# Side-chain edits at a nanobody interface with SlyD

A protein surface that mixes aromatic and aliphatic side chains with charged groups and exposed backbone poses a problem of balance. A binder has to cover nonpolar area closely while compensating any polar group that it separates from water. The surface examined here belonged to SlyD, an FKBP-type peptidyl-prolyl cis-trans isomerase from Syntrophobacteraceae, and the binder was a 116-residue nanobody (VHH).

Target sequence: MKQVKECMKVTIDFTVKTTTKHGEVQQSPPATSTFVYGVDVQYPSVEAALMNKKVGDRVQVYVPPEEIFGPHDPELVRELPRSDYKEERLRVGKVYREMRNRSLVEFLVLELGEDVIVADFNHPNAGASAEFDIVIRDIREASKEEMRPSCERGGTVSSSATAPDGLCESNV

Starting nanobody sequence: QLQLVESGGGLVQAGGSMRLSCAASGSISGYWTGWHRQAPGKQRELVAAIYNLMYFYDDSVKGRFTISRDNTKNTVYLQMNSLKVEDTAVYYCARGNSYSDDPDYWGQGTQVTVSS

All structures and binding outcomes were computed, and none was tested experimentally. Residues were numbered sequentially along each chain rather than by an antibody scheme, and CDR1, CDR2 and CDR3 denote the nanobody's variable loops. Each design made one edit to the current lead, meaning the best nanobody up to that point, and was compared with it.

## 1. M54S

This edit replaced a long, nonpolar methionine in CDR2 with a small, polar serine. The starting nanobody could not be placed reliably on the target, so M54 had no assignable partners. Versus the current lead, M54S was predicted to bind worse and was dropped.

The variant's placement was also uncertain. Loss of hydrophobic surface was a plausible cause, although no specific contact could be blamed.

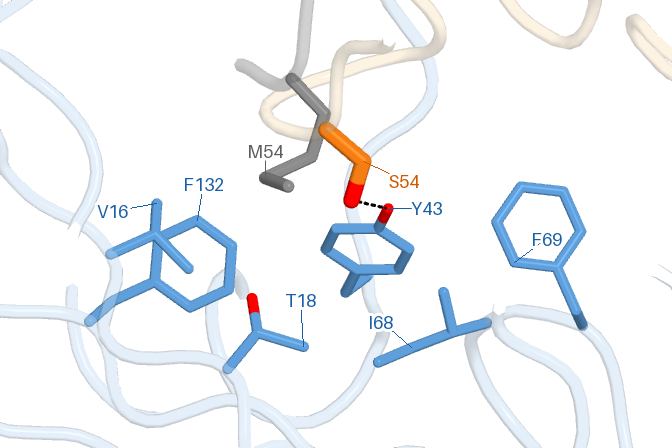
The M54S edit near target V16, T18, I68 and F69, with the old side chain in gray, the new one in orange and target residues in blue. Each close-up shows one of several predicted models, with close polar atoms joined by dashes; some don't hold up in repeat predictions, and the text doesn't count them.

## 2. M54Q

The same methionine, with its partners still undefined, was changed to glutamine, which has a similar length but ends in a polar amide. The takeaway for M54Q was that predicted binding deteriorated, and methionine stayed.

No dependable binding geometry emerged. Since both a short and a long polar residue fell behind, nonpolar character probably mattered more here than reach alone.

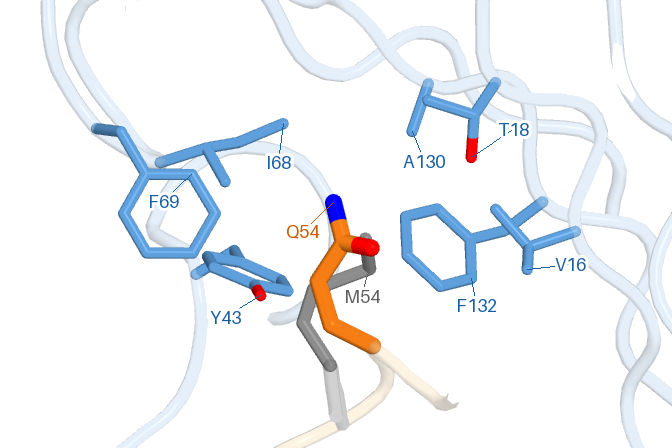
The M54Q edit with target residues including V16, T18, F69 and A130.

## 3. S29W

In CDR1, S29, whose contacts could not be established, became a bulky tryptophan. In the S29W variant, modeled recognition of the target was poorer than in the current lead, and the edit was discarded.

The complex remained poorly defined. The indole may have been too large for the position, or the loop may have relied on the serine hydroxyl.

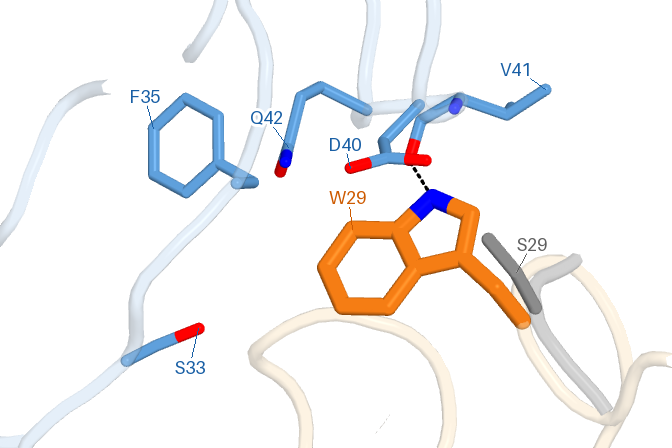
The S29W edit near target F35, D40, V41 and Q42, with the old binder superimposed on the new pose.

## 4. S27G

Glycine removed the side chain of S27, another CDR1 residue without assignable contacts. Relative to the current lead, S27G was predicted to bind about equally well and was not carried forward.

The nanobody still lacked a settled orientation. Neither the lost hydroxyl nor the added backbone freedom appeared to matter much in this background.

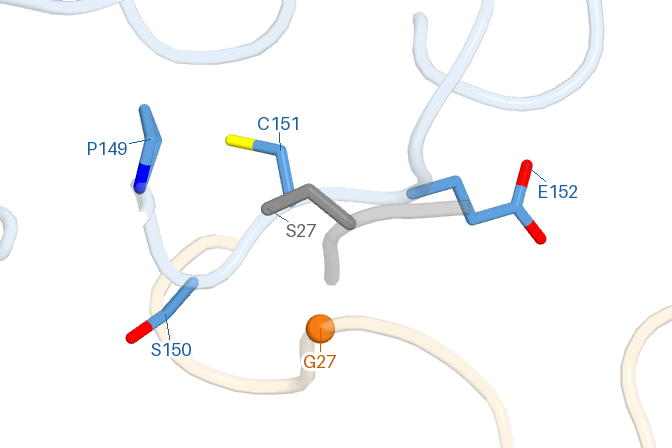
The S27G edit with target P149, S150, C151 and E152.

## 5. Y51W

This edit enlarged the aromatic side chain of Y51 in CDR2, whose partners in the starting design were unknown. For Y51W, predicted binding held steady, and the lead kept its tyrosine.

The model gave no trustworthy contacts for the tryptophan either. The result suggested tolerance of a larger ring, without any benefit from its extra area.

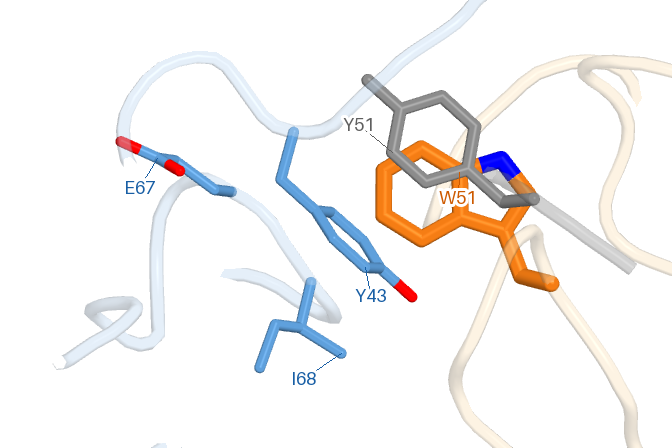
The Y51W edit with target Y43, E67 and I68.

## 6. L53K

A positively charged lysine replaced the hydrophobic L53 in CDR2, which had no reliable placement against the target. In the L53K variant, computed recognition was poorer than in the current lead, so leucine was retained.

Contacts again could not be resolved. If this position faced nonpolar surface, the cost of stripping water from a charged amine would account for the decline.

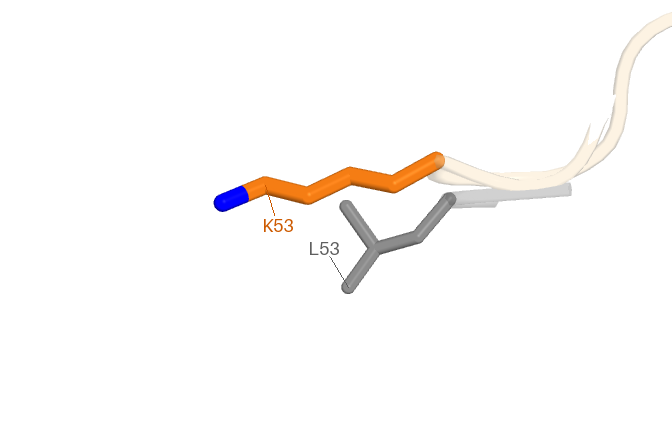
The L53K edit, with the old binder superimposed on the new pose and no target residue close enough to be drawn.

## 7. N52T

N52 in CDR2, likewise without defined partners, became threonine, exchanging an amide for a branched side chain with a hydroxyl. Versus the current lead, N52T was expected to bind about as well and was not adopted.

The binding mode stayed uncertain. The amide apparently supplied nothing in this background that another small polar group could not match.

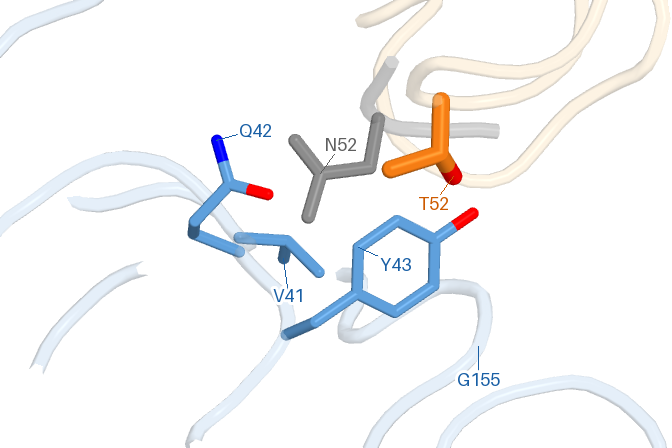
The N52T edit with target V41, Q42, Y43 and G155.

## 8. Y57F

This edit removed the hydroxyl from Y57 in CDR2 while preserving its ring. The tyrosine's contacts were undetermined. For Y57F, predicted binding improved greatly, and the variant became the current lead.

The nanobody now adopted a well-defined pose in which F57 lay against target P29. Aromatic rings pair well with the nonpolar ring of proline. Because tyrosine offers the same ring, its hydroxyl was the likely obstacle, perhaps through crowding or burial without a hydrogen-bond partner.

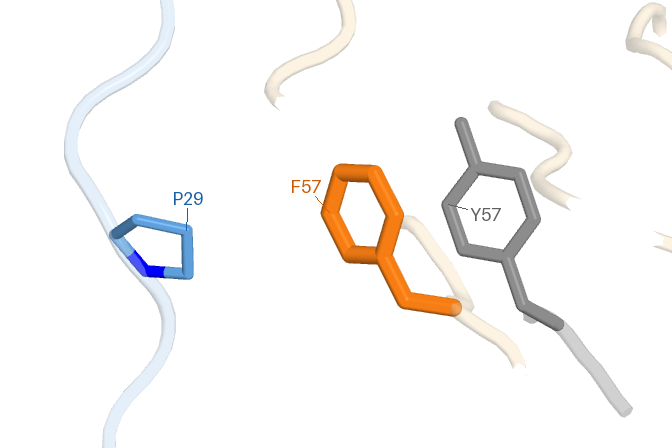
The Y57F edit with target P29.

## 9. S100P

Proline replaced S100, a CDR3 residue that made no persistent contact with the target. In the S100P variant, predicted recognition was improved over the current lead, and the edit was carried forward with Y57F.

P100 did not engage the target consistently either, but its neighbor Y99 gained packing against target P124. Proline restricts backbone rotation and may have favored a loop shape suited to binding. Whether the added contact contributed was unclear.

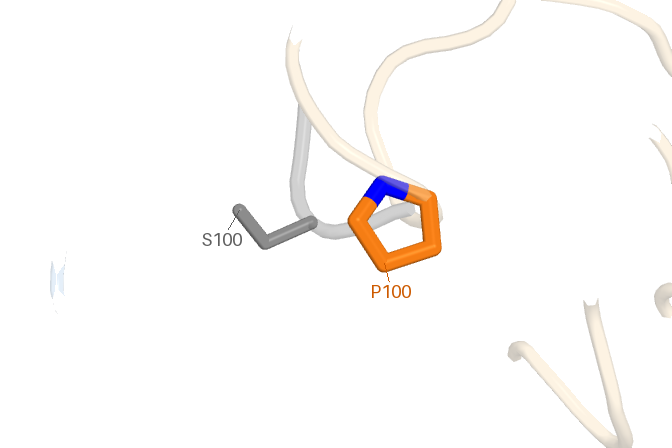
The S100P edit, with the old binder overlaid on the new pose and no target residue near enough to be shown.

## 10. S29V

In the current lead, S29 of CDR1 only grazed target D40 and V41. It was changed to the nonpolar, branched valine. Against that lead, S29V was predicted to bind far worse and was rejected.

The model no longer placed the nanobody with confidence. Together with S29W, this suggested a preference for a small, polar residue. Larger hydrophobic groups might crowd the loop or hinder hydration of the acidic target D40.

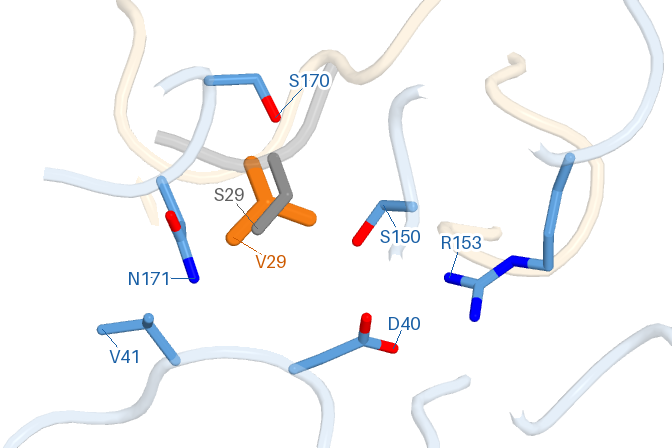
The S29V edit with target residues including D40, V41, S150 and R153.

## 11. Y55P

Proline was substituted for Y55 in CDR2. The tyrosine had packed against target F14, V16, S28, P29 and A31 and formed a hydrogen bond to the backbone of target P29. The takeaway for Y55P was that predicted binding improved, and the edit joined Y57F and S100P in the current lead.

P55 retained only the contact with target V16, and binder M54 lost its packing against target I68 and F69. In the nanobody framework, however, T66 now met target P29, and S68 formed a hydrogen bond to the backbone of target T32. A compact, rigid residue may have shaped CDR2 so that the framework could settle against the target, outweighing the local losses.

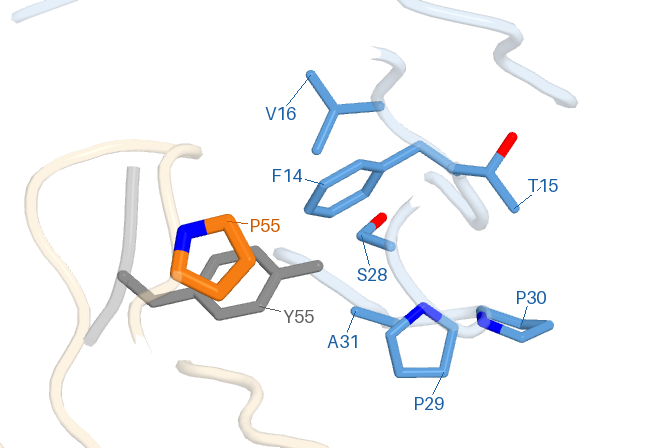
The Y55P edit with target residues including F14, V16, S28, P29 and A31.

## 12. Y99N

Y99 in CDR3, which rested against target E106 and P124, was replaced with the smaller, polar asparagine. In the Y99N variant, modeled recognition was about equal to that of the current lead, which remained unchanged.

N99 made no lasting target contact. The pose shifted, and binder S29 gained a hydrogen bond to the backbone of target V41. Either the tyrosine's packing contributed little, or the rearrangement compensated for its removal.

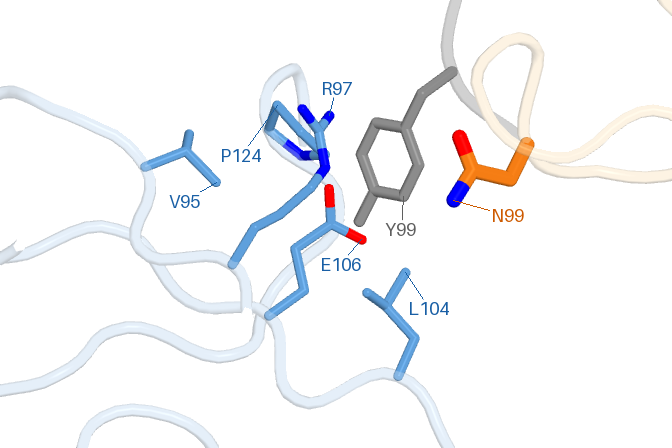
The Y99N edit with target V95, R97, L104, E106 and P124.

## 13. Y31R

This edit put a positively charged arginine in place of Y31, a CDR1 residue with no consistent target partner. Compared with the current lead, Y31R was predicted to bind about equally well and was not kept.

Arginine also found no stable partner, which probably explained why so different a side chain was tolerated. Elsewhere, binder M54 regained contact with target F69 without an evident benefit.

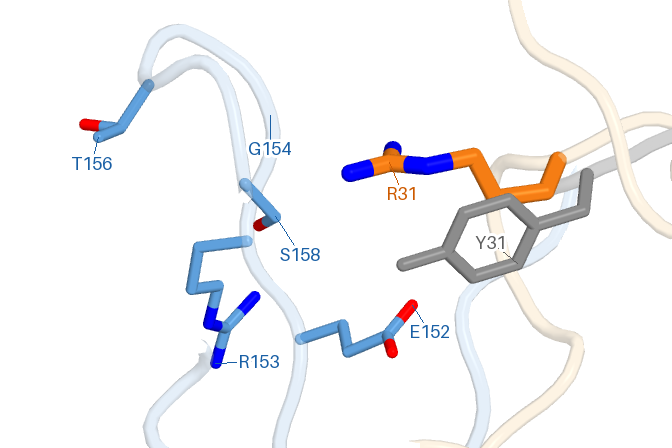
The Y31R edit with target E152, R153, G154, T156 and S158.

## 14. Y99F

Phenylalanine replaced Y99, removing the hydroxyl from the CDR3 ring that touched target E106 and P124. For Y99F, computed binding held steady, and tyrosine remained in the lead.

F99 kept the contact with target P124 but not E106, while binder M54 again reached target I68 and F69. Taken with Y99N, this implied that neither the hydroxyl nor the ring was essential at this position.

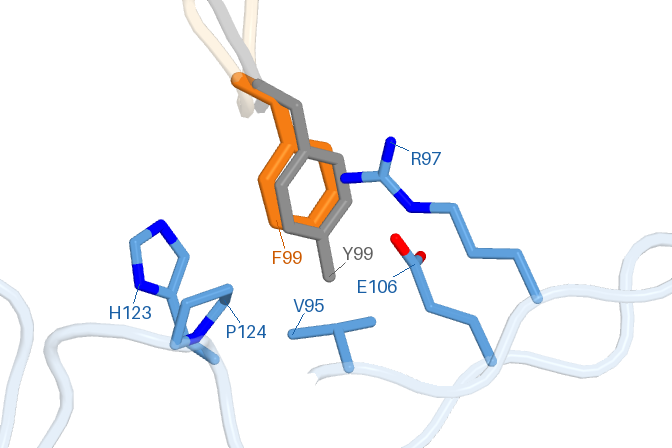
The Y99F edit with target V95, R97, E106, H123 and P124.

## 15. Y51F

Y51 in CDR2, which lay against target F69, was changed to phenylalanine. In the Y51F variant, predicted recognition roughly matched that of the current lead, and the edit was not adopted.

F51 preserved the contact, and binder M54 picked up target I68 and F69. The packing at position 51 apparently needed no hydroxyl. This agreed with the earlier tolerance of tryptophan, although no nonaromatic residue was tried there.

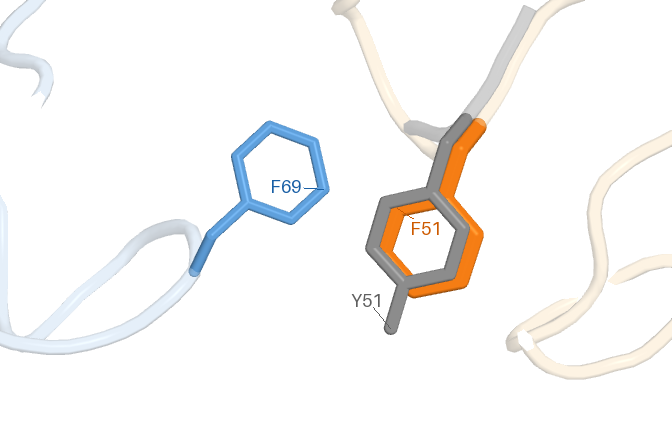
The Y51F edit with target F69.

## 16. F56Y

This edit added a hydroxyl to F56, a CDR2 residue in contact with target F69 and N125. Versus the current lead, F56Y was expected to bind about equally well, and phenylalanine was retained.

Y56 held no steady contact with SlyD, while binder M54 gained packing against target F69. The methionine may have partly covered for the ring, but the contacts alone did not establish why the outcome was neutral.

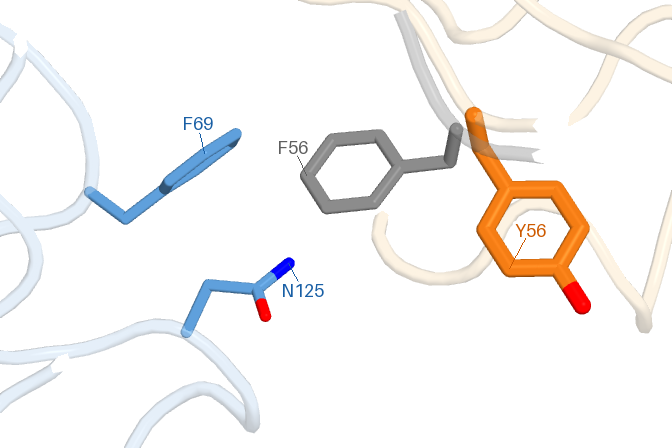
The F56Y edit with target F69 and N125.

## Best design and target preferences

The best design combined Y55P, Y57F and S100P. It was predicted to bind far better than the starting nanobody, and its interface was modeled with confidence.

Final nanobody sequence: QLQLVESGGGLVQAGGSMRLSCAASGSISGYWTGWHRQAPGKQRELVAAIYNLMPFFDDSVKGRFTISRDNTKNTVYLQMNSLKVEDTAVYYCARGNSYPDDPDYWGQGTQVTVSS

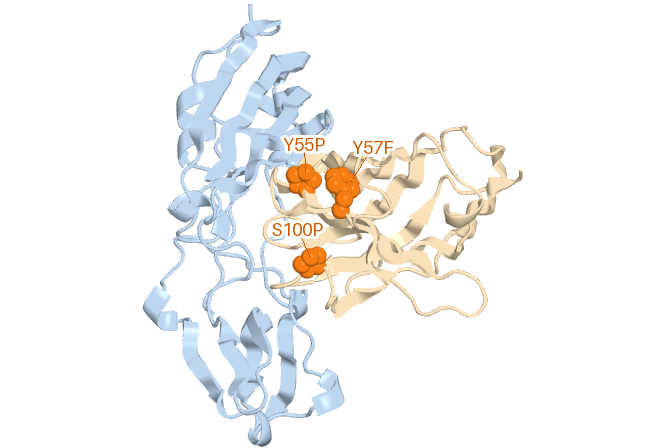
The whole final complex, with the target in pale blue, the binder in pale orange and the side chains changed by Y55P, Y57F and S100P as orange spheres.

CDR2 formed the hydrophobic center of the modeled interface. Binder L53 sat among target I12, F14, Q42, Y43, V46 and F132, while binder M54 touched target T18 and A130. Binder W32, Y51 and F56 gathered around target F69, and binder N52, P55 and F57 met target Y43, V16 and P29, respectively.

The framework extended the interface along a target strand. Binder R69 made backbone-to-backbone hydrogen bonds with target T32 and T34, and binder N71 did so with target T34, supported by contacts from binder T66, S68, D70 and T72. In CDR3, D101 formed a salt bridge with target R97. These framework positions and D101 were not edited, so their side-chain requirements remained untested.

Overall, the predictions favored a binder with nonpolar side chains at 53 and 54, a compact proline at 55, phenylalanine rather than tyrosine at 57, proline at 100 and a small serine at 29. They tolerated different aromatic rings at 51 and 56, as well as the edits tried at 27, 31, 52 and 99. They argued against larger hydrophobic residues at 29 and, on evidence from the uncertainly placed starting design, against lysine at 53 and polar replacements at 54.